The starting design is a nanobody directed at an ACT domain-containing protein from an unclassified member of the Gemmatimonadota. All structures and outcomes here are computed, so the effects on binding, however reasonable they look, remain predictions.

Target sequence: MKQARTVTVRLEEELLTLGRACGVLRRHNLPIRDFAVVSNGHPGTWKLSCVIEAEDAALKGLVLQINNVIGVRETTVTPSFLSEVS

Starting nanobody: QVQLQESGGGLVQAGSSLRLACAATGSIGELPMSGWYRQAPGKQRGMVAIIRAGGDPIYADSVKGRFTISRDNAKNTVYLQMNSLKPEDTATYYCHAILLHKSPGGERIRQYWGQGTQVTVSS

This is the structural model for those sequences.
């Protein structure tokens, strides 16, 4: 099931790190809206945000690969893509 | 707080075997992916082996057939069995883990690295 989710990535304030994170986004080739990179007021980090509409498995794969980039500190996905199927 | 602790490195002769262990402690949450990376002096850190929950392991070409990654979920520990070691395997080996925590507002995903353990293979 596809759902639109906001993906927020906190990463070190280095162009190489940003470029590698964007490379992951490009290779996964999922539809992206509202892409922005801002400094968010915290020294030494940038916040990359976008809205992605994708199947849960595809989004999970993307998020895991983003967190393989050295310098990525945290990724947040809202709303949850790991629903309680309990 | 999450910590990764590597062990099992050392100095060995070529052809020998070593088993590295990486124990994860703290608030683990889910551990969908972990792996081993290595870095020799003057080189970039490179992937050695990755293991995903429910997936087949992935290996660098240079170690296929000699190294085996495995995990013990009860101990939150990831192992790297290194057989037929060569001088070219000399490096600092780092454990890497990606952890996922659920929250009311969504998921948080973070990566963690161990401090590294030295493996030295003499001819």
């Amino acid at each position: 099931m596809k759902q639109a989710r906001t993906v927020t990535v906190r990463l070190e304030e280095e162009l190489l790190t940003l470029g590698r994170a964007c490379g992951v986004l490009r290779r996964h080739n999922l539809p992206i809206r509202d892409f922005a990179v801002v400094s968010n007021g915290h020294p030494g980090t940038w916040k990359l945000s976008c809205v992605i509409e994708a199947e849960d498995a595809a989004l999970k794969g993307l998020v895991l690969q983003i967190n393989n980039v050295i310098g990525v500190r945290e990724t947040t996905v809202t709303p949850s893509f790991l629903s309680e199927v309990s | 707080q999450v910590q990764l602790q590597e062990s099992g490195g050392g100095l060995v002769q070529a052809g020998s075997s070593l088993r590295l262990a990486c124990a994860a402690t703290g608030s683990i949450g889910e551990l969908p992916m972990s792996g081993w990376y290595r870095q020799a002096p003057g080189k970039q850190r490179g992937m050695v082996a990755i293991i995903r929950a429910g997936g087949d392991p992935i290996y660098a070409d240079s170690v296929k057939g000699r190294f085996t990654i495995s995990r013990d979920n009860a101990k939150n520990t990831v192992y790297l069995q290194m057989n037929s070691l060569k001088p070219e395997d000399t490096a600092t080996y780092y454990c890497h883990a990606i952890l996922l925590h659920k929250s009311p507002g969504g998921e948080r995903i973070r990566q963690y690295w161990g401090q590294g353990t030295q493996v030295t293979v003499s001819s």

Residues are numbered sequentially along each chain, without an antibody numbering scheme. Every edit is in the binder, and each trial is compared with the template, the best design up to that point.

The binder's CDR3 runs alongside a target strand, with Glu107 and Ile109 forming backbone hydrogen bonds to target Val77 and Thr75. Binder Arg108 and Arg110 form salt bridges with target Glu74. On the neighbouring target helix, Leu64 meets binder Pro32, Met33 and Ile98, and Asn68 meets binder His96. Binder Gln111 hydrogen-bonds to the backbone at the end of that helix, and framework Trp113 rests against target Ile70. Binder Leu100, Lys102 and Glu107 reach Leu82 in the target's tail.

## Trial 1: positions 33 and 109

With p.Met33Phe and p.Ile109Val, the design scores below the template. In CDR1, Met33 lies against target Leu64, whereas Phe33 only grazes target Asn68, and binder Pro32 loses Leu64 too. In CDR3, Val109 keeps the backbone bond and the contacts with target Val63 and Asn67, but its side chain no longer packs against Thr75. A rigid ring may fit the helix less well than flexible methionine, although the edits are not separated.

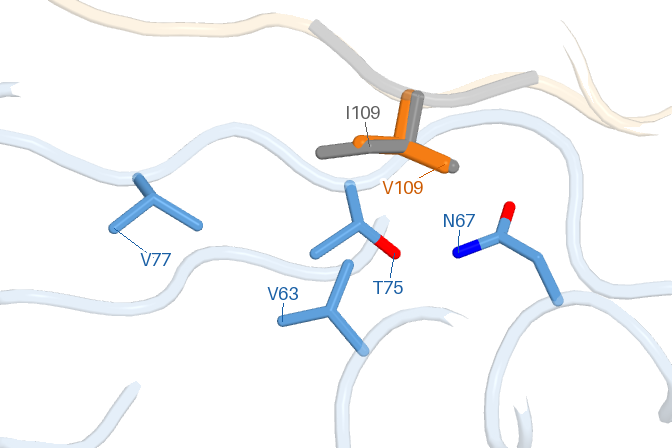
The p.Ile109Val edit beside target Val63, Asn67, Thr75 and Val77, with the old side chain in gray, the new one in orange and target residues in blue. Dashes in these pictures mark polar contacts in a single prediction; the description keeps to bonds found in a majority of the models.

## Trial 2: positions 106 and 109

The pair p.Gly106Trp and p.Ile109Thr also scores below the template. Despite its bulk, Trp106 only skims the target, much as glycine does. Thr109 keeps the backbone bond but places a hydroxyl near hydrophobic target Val63. Binder Arg108 gains a hydrogen bond to target Thr76, but Leu100 and Lys102 leave target Leu82, and Lys102 approaches the like-charged target Lys60. Either the added polarity or the shifted loop could be responsible.

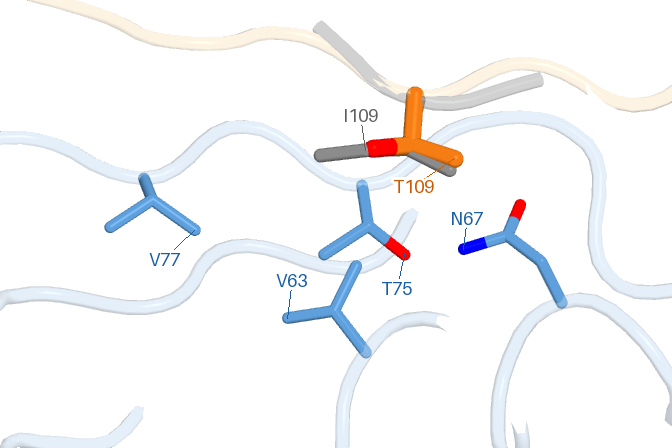
The p.Ile109Thr edit with target Val63, Asn67, Thr75 and Val77.

## Trial 3: position 32

On its own, p.Pro32Val scores below the template. Both residues contact target Leu64, and the only contact lost is between binder Lys102 and target Leu82. The contacts explain little here, but proline may help by restraining the CDR1 backbone.

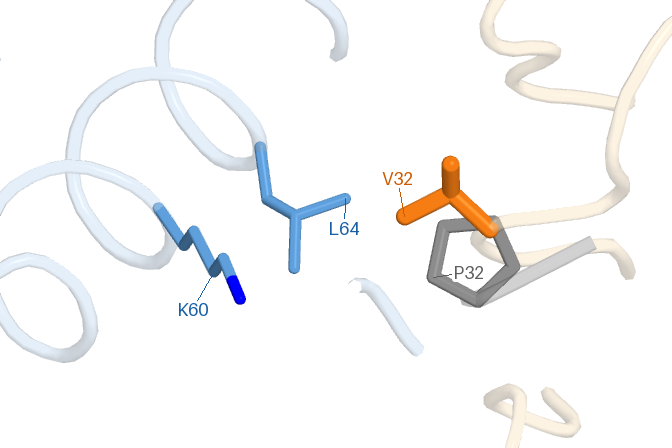
The p.Pro32Val edit with target Lys60 and Leu64.

## Trial 4: positions 33 and 110

Combining p.Met33Pro and p.Arg110Tyr gives a design that scores far below the template. The complex cannot be modelled reliably, so the new contacts are unknown. The edits remove the methionine lying on target Leu64 and a positive charge paired with target Glu74, and proline may also distort CDR1. Their shares of the drop cannot be told apart.

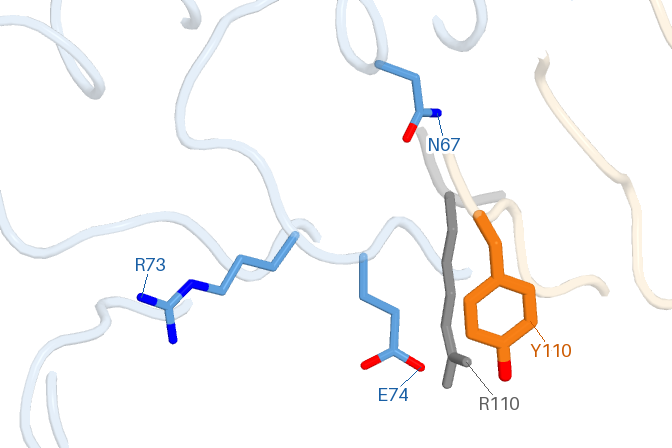
The p.Arg110Tyr edit with target Asn67, Arg73 and Glu74.

## Trial 5: positions 102 and 111

The variant carrying p.Lys102Gly and p.Gln111Arg scores far below the template. It has no dependable placement on the target. In the template, Lys102 touches target Leu82, while Gln111 hydrogen-bonds to the backbone of target Asn67, Val69 and Val72. Long, charged arginine may not fit that recess, and glycine may loosen the loop, but neither is tested alone.

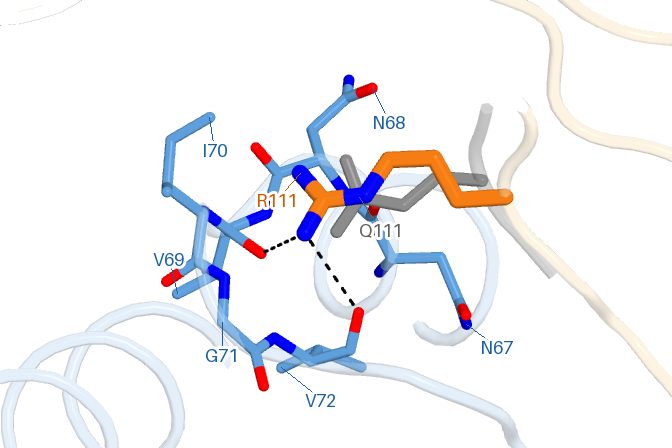
The p.Gln111Arg edit with target Asn67, Asn68, Val69, Ile70, Gly71 and Val72.

## Trial 6: position 106

The edit p.Gly106Val scores about level with the template, which is retained. Where glycine makes only glancing contact, valine packs against target Thr76 and bonds through its backbone to target Ser80. Binder Gly105 trades its bond to target Thr78 for one to Ser80, while Leu100 and Lys102 lose target Leu82. The loop tip seems to exchange one arrangement for a comparable one.

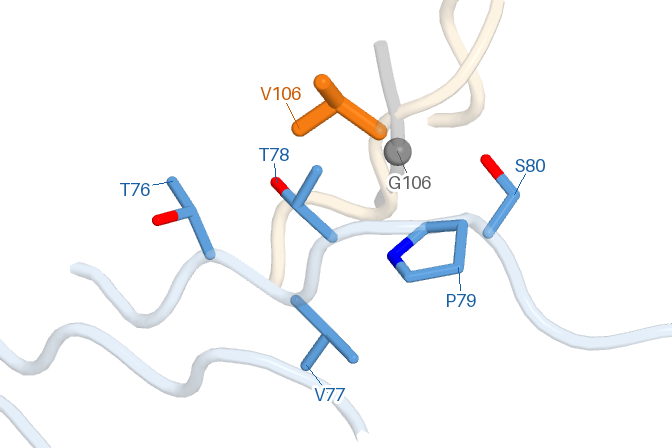
The p.Gly106Val edit with target Thr76, Val77, Thr78, Pro79 and Ser80.

## Trial 7: positions 98 and 109

Together, p.Ile98Glu and p.Ile109Val score far below the template. No trustworthy model of the complex emerges. Ile98 normally covers target Leu64 and Asn67, and a carboxylate buried there would shed water without an obvious countercharge. Glutamate is the likelier cause, since Val109 still allows a bound model in trial 1, but this remains an inference.

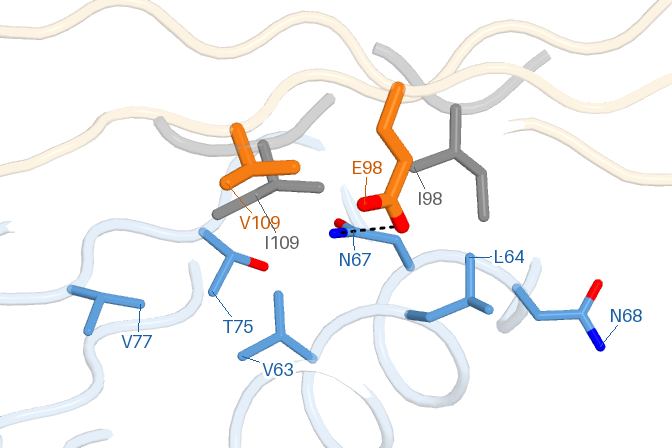
The p.Ile109Val and p.Ile98Glu edits with target Val63, Leu64, Asn67, Asn68, Thr75 and Val77.

## Trial 8: positions 103 and 107

With p.Ser103Leu and p.Glu107Tyr, the design scores above the template and replaces it. Ser103 has no persistent target contact, and Leu103 only brushes target Thr76. Tyr107 preserves the backbone bond to target Val77 and adds side-chain packing there, giving up glutamate's contacts with target Ser80, Phe81 and Leu82. Binder Ile109 now reaches target Leu64, while Leu100 and Lys102 release target Leu82 and Gly105 loses its bond to target Thr78. Hydrophobic packing near the paired strands may be worth more than holding the tail, though neither edit can be credited alone.

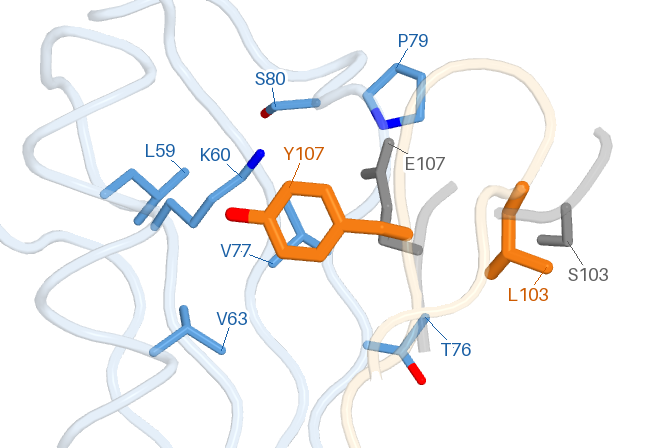
The p.Glu107Tyr and p.Ser103Leu edits with target Leu59, Lys60, Val63, Thr76, Val77, Pro79 and Ser80.

## Trial 9: position 107

The single edit p.Tyr107Arg scores far below the new template. Arginine keeps the backbone bond to target Val77 but stops packing against it, turning instead to target Phe81 and a salt bridge with target Glu84. Binder Ile109 shifts from target Leu64 to Thr75, and Gly105 gains a backbone bond to target Ser80. These gains in the tail apparently cannot replace what tyrosine provides beside Val77.

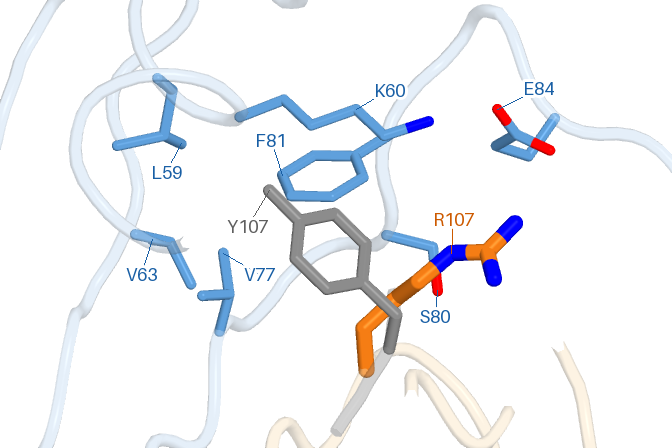
The p.Tyr107Arg edit with target Leu59, Lys60, Val63, Val77, Ser80, Phe81 and Glu84.

## Trial 10: position 111

Introducing p.Gln111Pro yields a design that scores above the template and is carried forward. Glutamine's hydrogen bonds to the backbone of target Asn67, Val69 and Val72 give way to proline packing against target Asn67 and Arg73. Those bonds are therefore dispensable in the model. The compact ring may both fit the space and stiffen the end of the binder's paired strand.

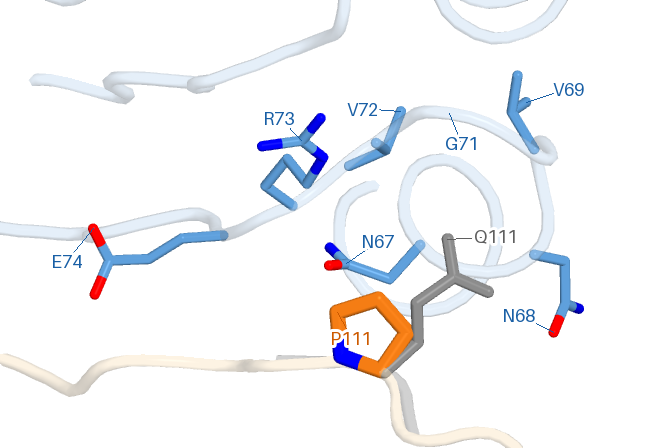
The p.Gln111Pro edit with target Asn67, Asn68, Val69, Gly71, Val72, Arg73 and Glu74.

## Trial 11: position 105

A design with p.Gly105Tyr scores roughly the same as the template and is not kept. Glycine lies at the fringe of the interface, near target Arg5, Thr78 and Pro79. Tyrosine reaches target Leu82, while binder Ile109 loses target Leu64. The changes may cancel, or the tail contact may simply matter little.

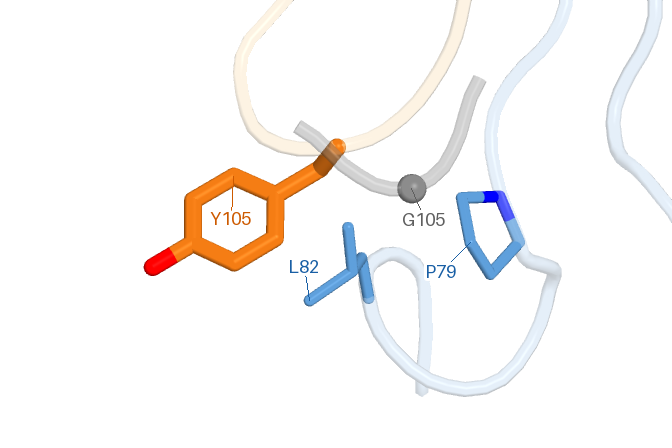
The p.Gly105Tyr edit with target Pro79 and Leu82.

## Trial 12: positions 107 and 111

The combination of p.Tyr107Ile and p.Pro111Leu scores far below the template. Its position on the target is too uncertain for contacts to be read. The edits remove the aromatic ring at target Val77 and the proline at target Asn67 and Arg73. Both replacements are hydrophobic, which suggests that shape or backbone preference matters at one or both sites.

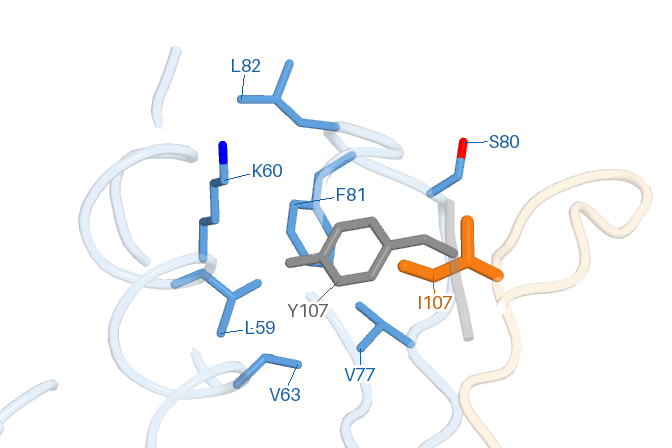
The p.Tyr107Ile edit with target Leu59, Lys60, Val63, Val77, Ser80, Phe81 and Leu82.

## Trial 13: positions 108 and 109

When p.Arg108His accompanies p.Ile109Pro, the design scores far below the template. Again no reliable complex is obtained. Mostly neutral histidine is a poor substitute in the salt bridge to target Glu74. Proline lacks the amide hydrogen used in strand pairing, so it probably disrupts the backbone bonding to target Thr75, although its effect is not isolated.

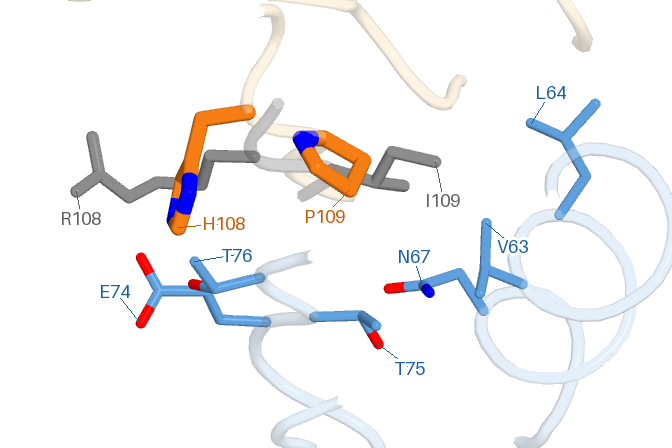
The p.Ile109Pro and p.Arg108His edits, laid onto the earlier design's pose, with target Val63, Leu64, Asn67, Glu74, Thr75 and Thr76.

## Trial 14: position 105

With p.Gly105Ser, the design scores on a par with the template, which stays in place. Serine turns glycine's slight contact with target Pro79 into packing, and nothing else changes. As with tyrosine, extra contact from this peripheral position brings no predicted benefit.

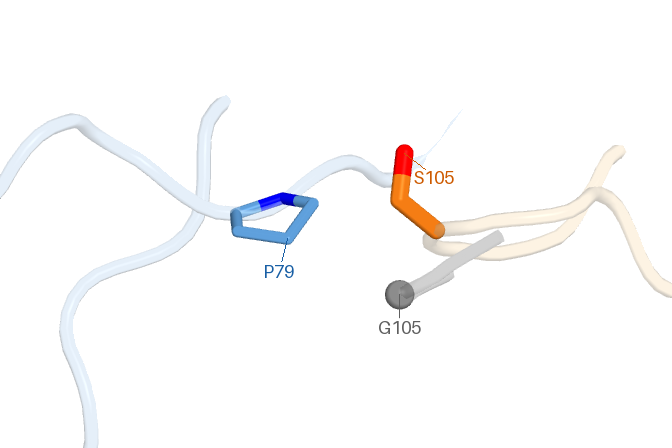
The p.Gly105Ser edit with target Pro79.

## Trial 15: positions 108 and 110

The double edit p.Arg108Met and p.Arg110Thr scores about even with the template and is not adopted. Both salt bridges to target Glu74 disappear. Met108 still lies against Glu74, Thr110 makes only light contact, and binder His96 switches from packing against target Asn68 to hydrogen bonding with it. The salt bridges seem to add little, perhaps because water competes for them. This also points away from charge loss alone as the explanation for trials 4 and 13.

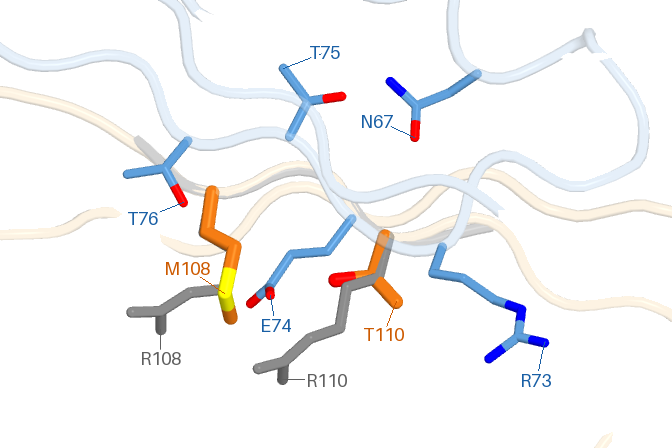
The p.Arg108Met and p.Arg110Thr edits with target Asn67, Arg73, Glu74, Thr75 and Thr76.

## Trial 16: positions 99 and 109

Pairing p.Leu99Tyr with p.Ile109Val produces a design that scores above the template and takes its place. Neither leucine nor tyrosine at 99 holds a lasting target contact. Val109 keeps target Val63, Asn67 and the backbone bond to Thr75 but loses Leu64, while binder His96 gains a hydrogen bond to target Asn68. The contacts do not clearly explain the gain, and Tyr99 may act through the loop's shape. Valine is evidently tolerated here, which casts suspicion on its partner edits in trials 1 and 7.

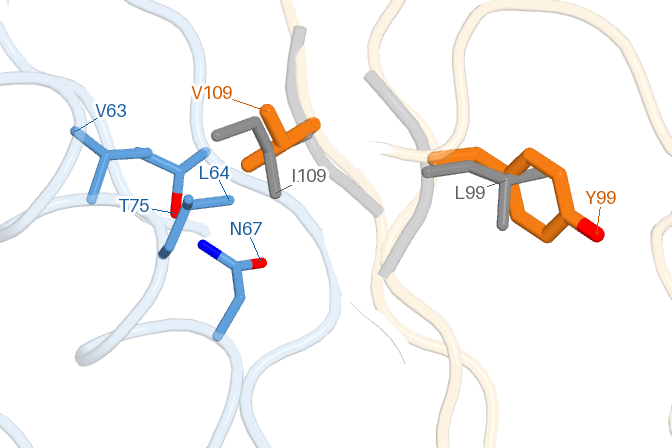
The p.Ile109Val and p.Leu99Tyr edits with target Val63, Leu64, Asn67 and Thr75.

## The final design

The best design overall comes from trial 16 and carries p.Leu99Tyr, p.Ser103Leu, p.Glu107Tyr, p.Ile109Val and p.Gln111Pro. It scores far above the start, and its interface is predicted with confidence. In this model the binder's framework also contributes, with Tyr37 hydrogen-bonding to target Asn68 and Arg45 joining Trp113 against target Ile70.

Final nanobody: QVQLQESGGGLVQAGSSLRLACAATGSIGELPMSGWYRQAPGKQRGMVAIIRAGGDPIYADSVKGRFTISRDNAKNTVYLQMNSLKPEDTATYYCHAIYLHKLPGGYRVRPYWGQGTQVTVSS

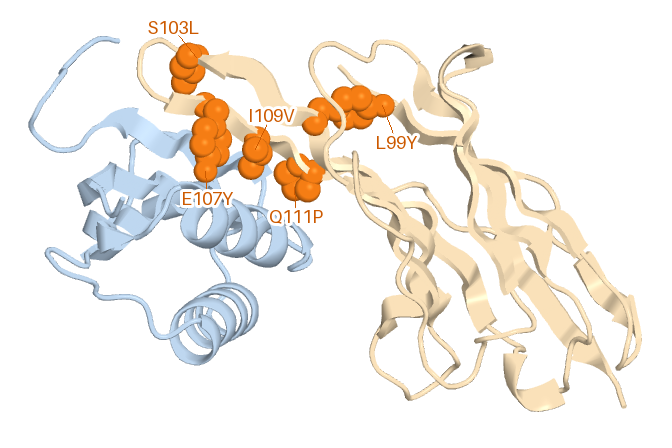
The whole final complex, with the target in pale blue, the binder in pale orange and side chains that differ from the start as orange spheres.

## What the target asks of a binder

The predictions favor a CDR3 that pairs its backbone with target Thr75 and Val77 while covering the adjacent helix. On the binder, they favor tyrosine at 107 against target Val77, valine or isoleucine at 109 against target Val63 and Asn67, and proline at 111 against target Asn67 and Arg73. They also favor keeping binder Pro32, Met33 and Ile98 as a nonpolar cover for target Leu64. Binder His96 and Trp113, never varied, complete the site at target Asn68 and Ile70.

Binder positions 105 and 106 accept some substitutions without gain, and neither the salt bridges to target Glu74 nor contacts with the target's tail appear essential. The clearest changes to avoid are arginine at binder position 107 and valine at 32. On the weaker evidence of paired edits, the predictions also disfavor a charge at 98, proline or threonine at 109, phenylalanine or proline at 33, and arginine or leucine at 111.